Mutating a minibinder against the trigger factor PPIase domain

The target is the FKBP-type PPIase domain of trigger factor from Azorhizobium caulinodans.

Target sequence: GDRITVDFVGSIDGVPFEGGAGEDVPVVIGSNSFIPGFEEQLIGLSAGEERTINVTFPTNYLSAQLAGKDASFAVKAKQVEAPGEL

Starting binder sequence: SNNSADERRLRRLMKELIKAFKKLSPKQKKIVRSIFRVAKTLGVNAGIQLLREDPKLPKELKKRAIEFLRALQEIHNSEMFEMIIAELEKN

Everything said here about structures and binding comes from computational predictions, with nothing measured.

The first variant changes binder glycine 43 to tryptophan, glutamate 53 to glutamine and asparagine 77 to tryptophan. In the parent sequence, meaning the best design so far, the loop residue Gly43 hydrogen bonds through its backbone to target Tyr61, Glu53 forms a salt bridge with target Arg3, and Asn77 grazes target Leu62. The predictions suggest these mutations may render the binder far less potent. No reliable binding mode emerges. Tryptophan could crowd the glycine's loop, but the three effects cannot be separated.

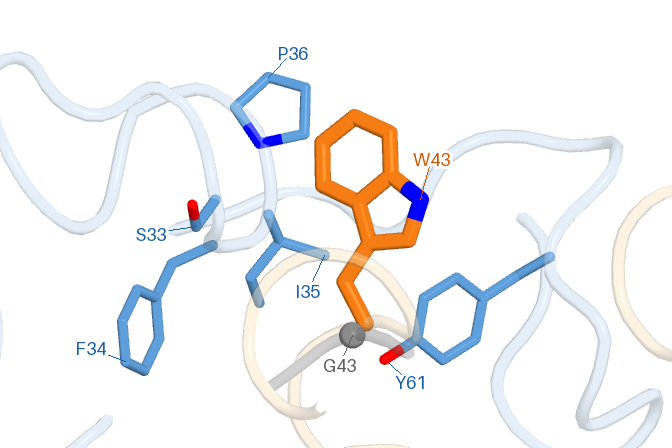
Glycine 43 to tryptophan near target Ser33, Phe34, Ile35 and Tyr61, with the old side chain gray, the new one orange and target residues blue. Here and below, any dashes link polar atoms that lie close in one sampled model; the description keeps to bonds found in a majority of the models.

Next comes glutamate 53 to leucine, at the helix 3 position that pairs with target Arg3. Per the model, binding moves neither up nor down to any real degree. Leucine finds no lasting contact, which suggests the salt bridge contributes little, as is common for charge pairs exposed to water. The parent sequence stays.

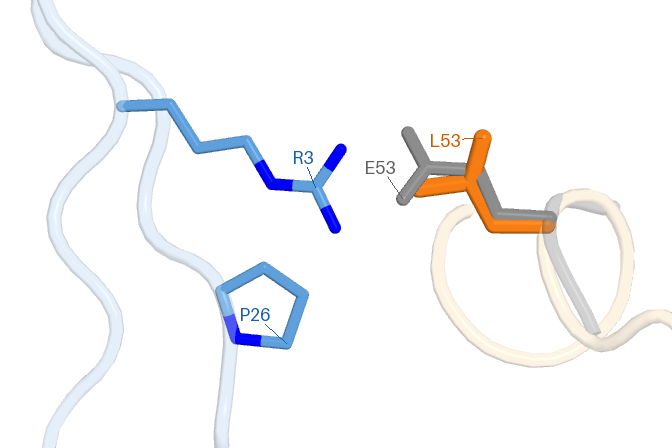
Glutamate 53 to leucine, with target Arg3 and Pro26.

Serine 78 to methionine alters a helix 5 residue that only brushes target Leu62 and Ala64. The predicted outcome is a strongly destabilized complex. The binder can no longer be placed with confidence, and the serine's slight contacts do not explain so large a loss.

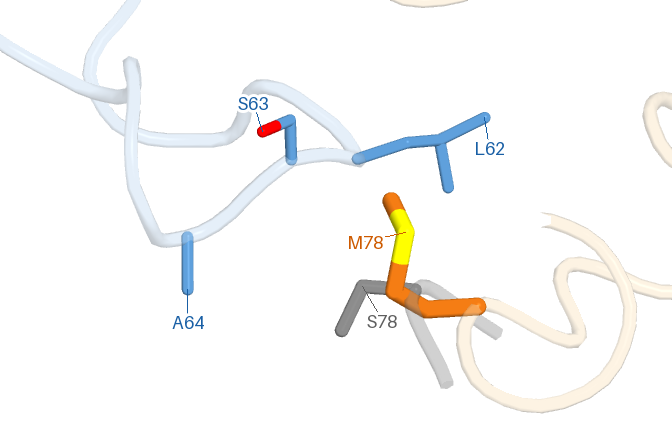
Serine 78 to methionine, with target Leu62, Ser63 and Ala64.

Serine 78 to glutamine changes the same residue at the fringe of target Leu62 and Ala64. The model suggests this has little effect on recognition of the target, and serine stays. Glutamine rests against both residues and hydrogen bonds to the backbone of target Tyr61. Since it is about as long as methionine, polarity may matter more than length here.

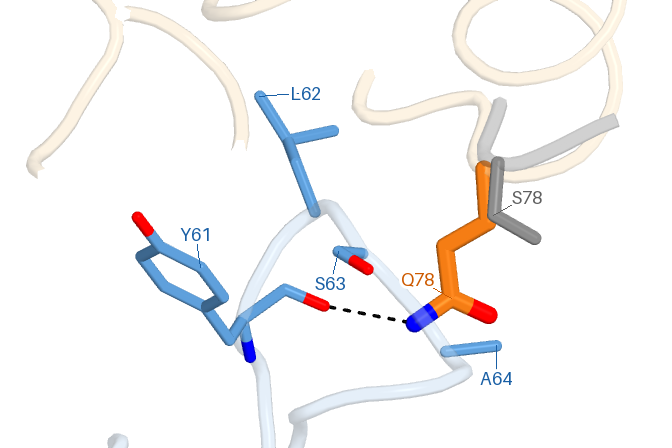
Serine 78 to glutamine, with target Tyr61, Leu62 and Ala64.

Alanine 46 to leucine falls in helix 3, where the alanine lies against target Phe34 and shares a backbone hydrogen bond with target Ser33. This variant is expected to lose much of its affinity. It has no dependable docked arrangement, probably because two backbones this close leave no room for leucine.

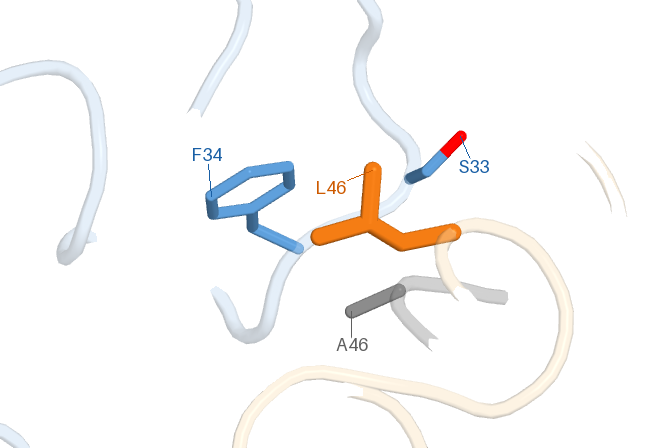
Alanine 46 to leucine, with target Ser33 and Phe34.

Histidine 76 to valine replaces a loop residue that contacts target Asn60 and Leu62 and hydrogen bonds to the Asn60 backbone. Set against the parent sequence, its computed binding is inferior. Valine still touches Leu62, but it has no polar group to offer Asn60, and losing that interaction is the likely cost.

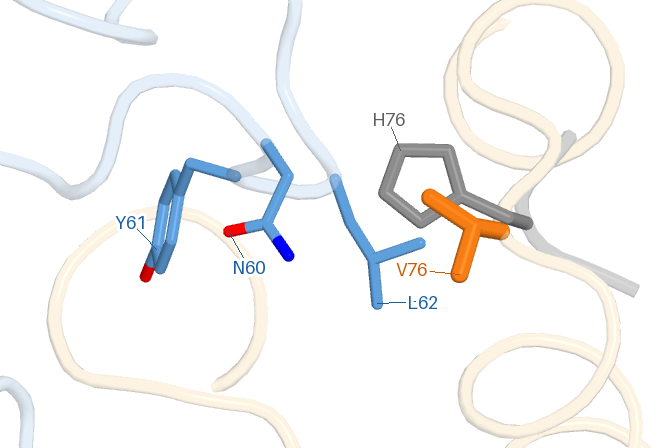
Histidine 76 to valine, with target Asn60, Tyr61 and Leu62.

The next variant combines threonine 41 to isoleucine, glutamine 49 to glutamate and histidine 76 to asparagine. Thr41, in helix 2, sits against target Phe17, Gly20 and Phe73, hydrogen bonds to the target Gly19 backbone, and uses its own backbone to bond to target Tyr61. Gln49 and His76 bond to the backbones of target Pro26 and Asn60, respectively. By prediction, the combination may render the binder less potent. Ile41 keeps the packing but loses the Gly19 bond, while Glu49 and Asn76 make only glancing contact. Each position gives up a hydrogen bond to target backbone, so any of them could be responsible.

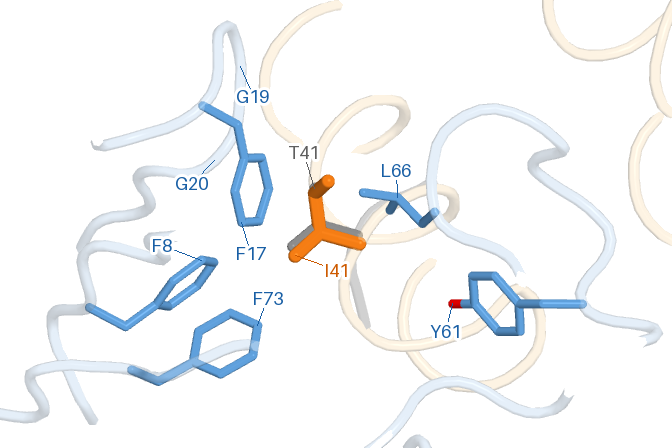
Threonine 41 to isoleucine, with target Phe17, Gly19, Gly20, Tyr61 and Phe73.

Lysine 40 to glutamate reverses a charge in helix 2. The lysine touches target Ser63, hydrogen bonds to target Gln65 and makes a backbone bond to target Tyr61. Modelled binding stays about level, and lysine is retained. Glutamate keeps the Tyr61 bond and bonds to Ser63 in place of Gln65, while binder Arg37 gains a salt bridge with target Glu18 and contact with target Gly19. The gains and losses plausibly cancel.

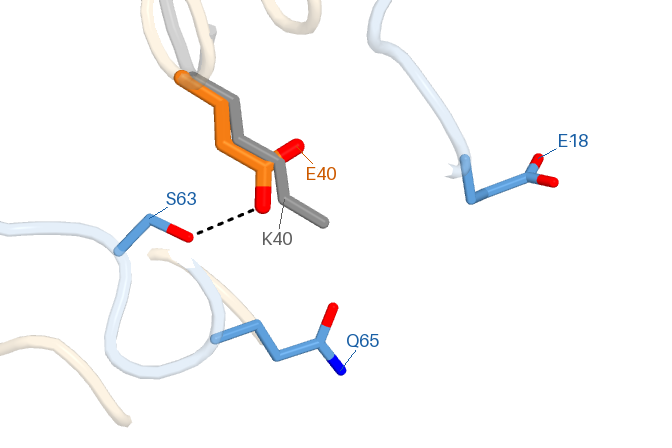
Lysine 40 to glutamate, with target Glu18, Ser63 and Gln65.

Threonine 41 to lysine returns to the residue that lies against target Phe17 and Phe73 and bonds to target Gly19 and Tyr61. In the prediction, it greatly destabilizes the complex. Lysine runs along target Phe8 and Phe17 and bonds to the backbones of target Gly19 and Gly20, but the Phe73 contact and Tyr61 bond disappear. Placing a long, charged side chain among aromatic rings probably costs more than those bonds repay.

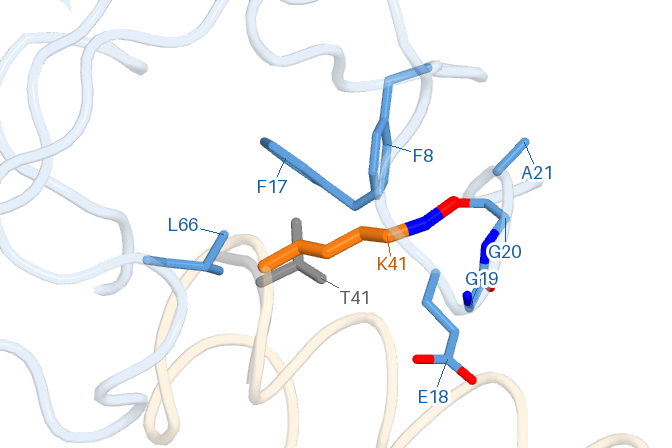
Threonine 41 to lysine, with target Phe8, Phe17, Gly19 and Gly20.

Lysine 40 to leucine, glutamate 53 to aspartate and serine 78 to valine come together. On the target, the lysine meets Tyr61, Ser63 and Gln65, the glutamate pairs with Arg3, and the serine skims Leu62 and Ala64. The model suggests this set severely hinders recognition. Leu40 loses the Gln65 bond, Asp53 has no stable partner, and Val78 leans on Leu62. A nonpolar residue at 78 would fit the methionine result, though this variant does not isolate it.

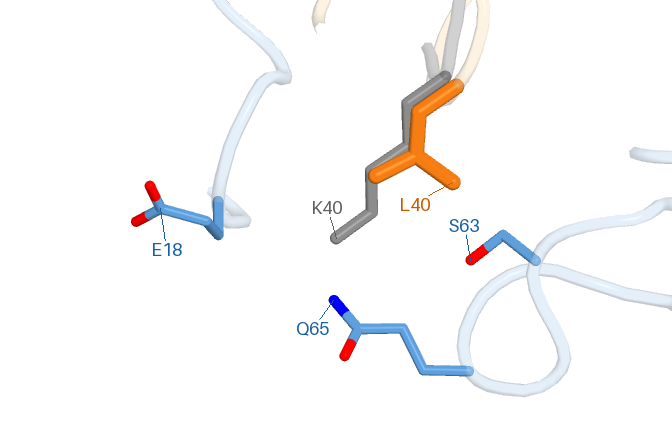
Lysine 40 to leucine, with target Glu18, Ser63 and Gln65.

Leucine 72 to tyrosine changes a helix 4 residue that rests on target Leu62. The variant is predicted to lose a great deal of affinity. The model settles on no convincing complex, perhaps because a larger ring with a hydroxyl fits poorly where two leucines met.

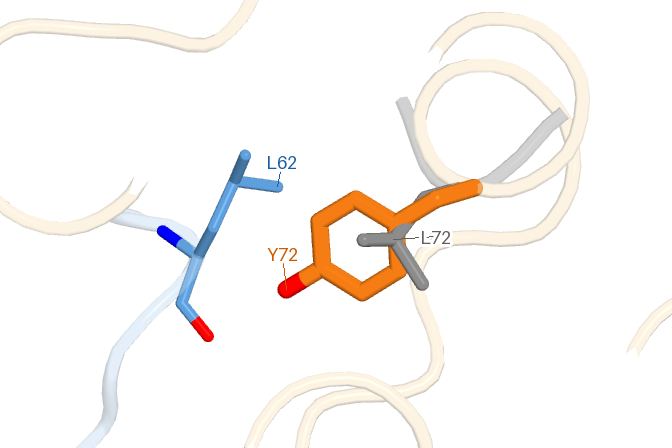
Leucine 72 to tyrosine, with target Leu62.

Leucine 42 to phenylalanine sits at the end of helix 2. The leucine nestles among target Phe8, Phe34, Phe38 and Phe73, and its backbone bonds to that of target Ile35. Compared with the parent sequence, predicted binding is far inferior. The new ring keeps these contacts and the variant even adds others, but binder Lys40 loses its bonds to target Tyr61 and Gln65. The pocket may accept the larger side chain only by shifting its neighbors, so extra contacts need not mean a better fit.

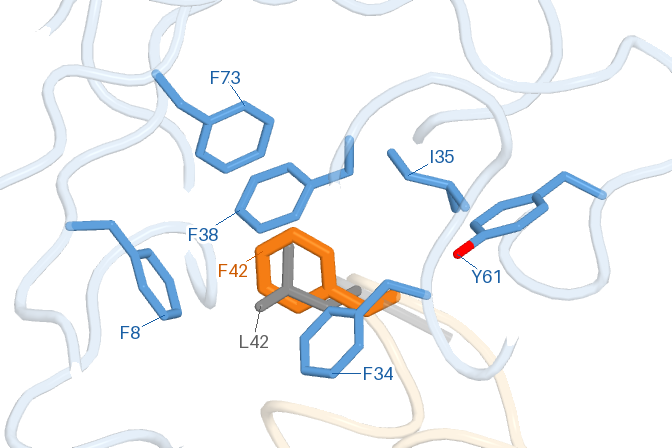
Leucine 42 to phenylalanine, with target Phe8, Phe34, Phe38 and Phe73.

Threonine 41 to serine removes a methyl group from the residue touching target Phe17, Gly20 and Phe73 and bonding to target Gly19 and Tyr61. The calculation indicates it may render the binder more potent, and this becomes the parent sequence. Serine keeps only the Phe17 contact, but binder Arg37 now reaches Gly19, and binder Ser78 bonds to the backbones of target Leu62 and Ala64. A smaller residue may let the whole binder seat more comfortably.

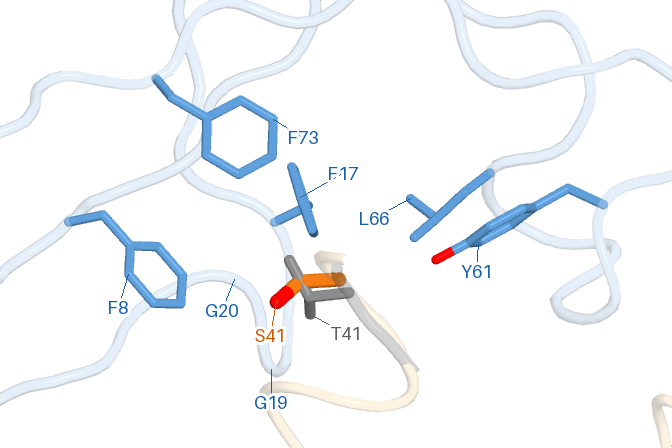
Threonine 41 to serine, with target Phe17, Gly19, Gly20, Tyr61 and Phe73.

Glycine 43 to asparagine adds a side chain to the loop residue whose backbone bonds to target Tyr61. Per the model, binding moves sharply downward. Asparagine keeps that bond and touches target Ser33 and Phe34, but binder Ser78 loses its new hydrogen bonds. Together with the earlier tryptophan variant, this suggests the turn needs glycine's small size or backbone freedom.

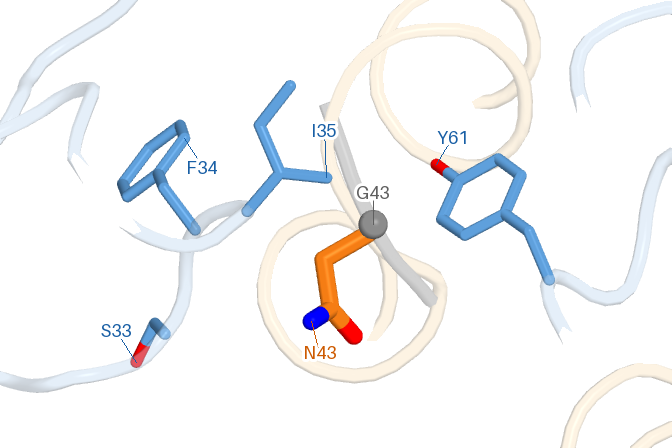
Glycine 43 to asparagine, with target Ser33, Phe34 and Tyr61.

Leucine 72 to arginine revisits the helix 4 contact with target Leu62. The computed outcome is a much less stable complex. As with tyrosine, no trustworthy placement is found, so the position appears to need a compact, nonpolar side chain.

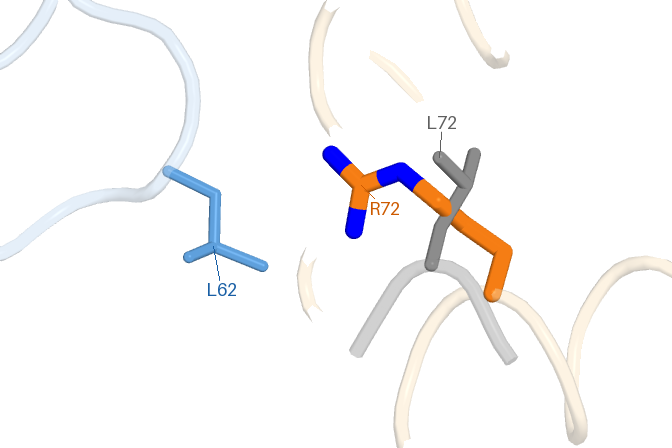
Leucine 72 to arginine, with target Leu62.

Serine 34 to asparagine changes a residue in binder helix 2 that has no consistent target contact. The model suggests it enhances recognition, and it joins Ser41 in the parent sequence. Asparagine lies against target Glu23 and hydrogen bonds to its backbone, while binder Ser41 and Ser78 gain packing with target Phe8 and Ala64, respectively. The longer amide probably spans a gap that serine could not.

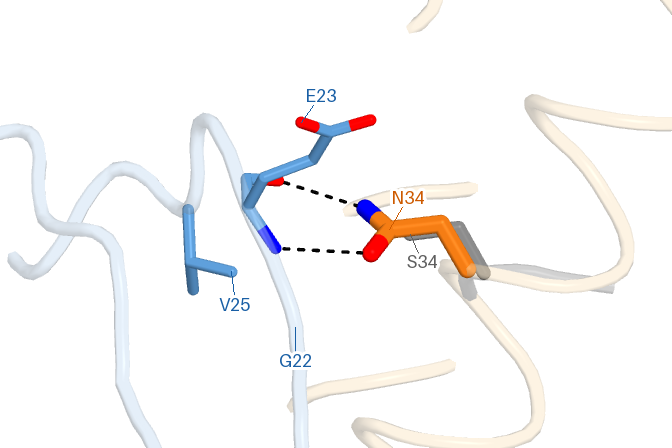
Serine 34 to asparagine, with target Gly22, Glu23 and Val25.

Another variant combines leucine 50 to serine, glutamate 53 to leucine and phenylalanine 81 to leucine. Leu50 touches target Val25 and Pro26, Glu53 pairs with target Arg3, and Phe81, in helix 5, rests on target Leu62. The variant is predicted to gain affinity, and all three mutations are carried forward. Ser50 keeps the Pro26 contact, Leu53 lies against Arg3 and Pro26, and Leu81 meets target Leu62 and Ser63. Binder Gln49 also gains hydrogen bonds to target Ser31 and the target Val28 backbone. Leu53 alone made little difference earlier, so the benefit may come from the other mutations or from the combination, perhaps with a smaller residue 50 letting helix 3 settle closer.

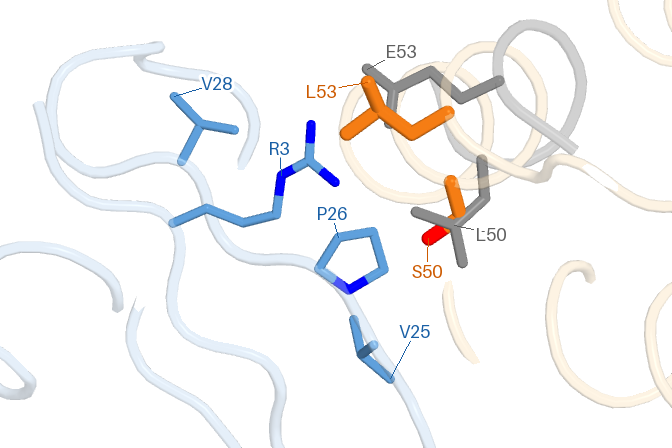
Glutamate 53 to leucine and leucine 50 to serine, with target Arg3, Val25, Pro26 and Val28.

Lysine 56 to aspartate reverses the charge of a binder loop residue with no persistent target contact. Set against the parent sequence, its modelled binding is practically indistinguishable, and lysine stays. Aspartate also finds no partner, presumably because the loop is too far from the target.

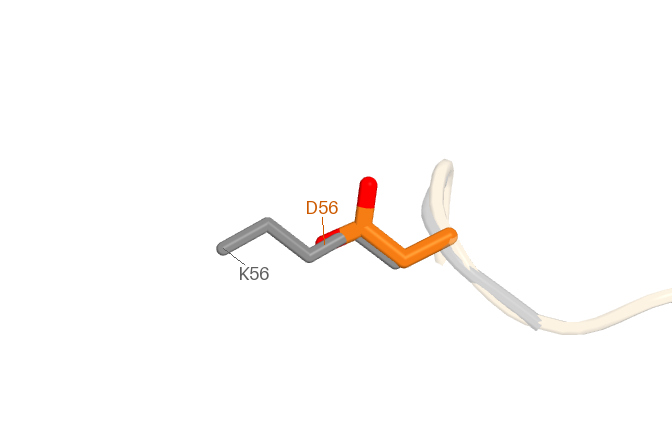
Lysine 56 to aspartate, with no target residue near enough to draw.

The best design overall carries serine 34 to asparagine, threonine 41 to serine, leucine 50 to serine, glutamate 53 to leucine and phenylalanine 81 to leucine. It is predicted to bind far better than the start, with a confidently modelled interface.

Final binder sequence: SNNSADERRLRRLMKELIKAFKKLSPKQKKIVRNIFRVAKSLGVNAGIQSLRLDPKLPKELKKRAIEFLRALQEIHNSEMLEMIIAELEKN

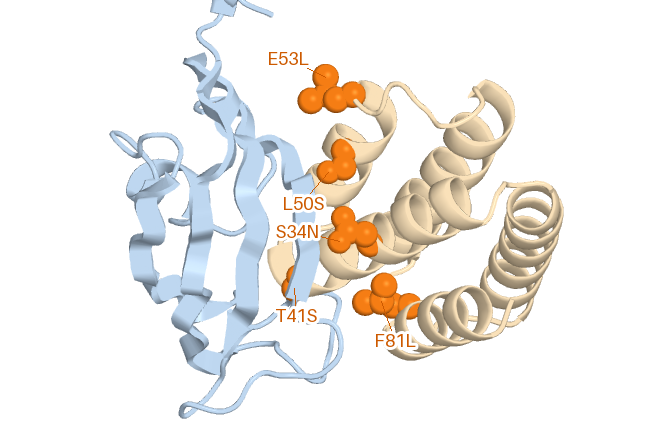
The whole final complex, with the target pale blue, the binder pale orange and side chains that differ from the start as orange spheres.

For this target, the predictions favor leucine at binder position 42, filling the pocket of target Phe8, Phe34, Phe38 and Phe73. Around it they favor small residues, Ser41, Gly43 and Ala46, in a stretch where the binder's backbone bonds to target Ser33, Ile35 and Tyr61. A second patch centers on target Leu62, which is covered by binder Leu72 and Leu81, with His76 and Ser78 bonding to the nearby target backbone.

At the edges, the predictions favor amides that reach target backbone, as binder Asn34 and Gln49 do, and they favor Ser50, Leu53 and Leu81 as a set. Single charge changes at binder positions 40, 53 and 56 make little predicted difference. What the predictions argue against is extra bulk at 41, 42, 43 and 46, large polar residues at 72, nonpolar residues at 78, and giving up the hydrogen bond made by His76.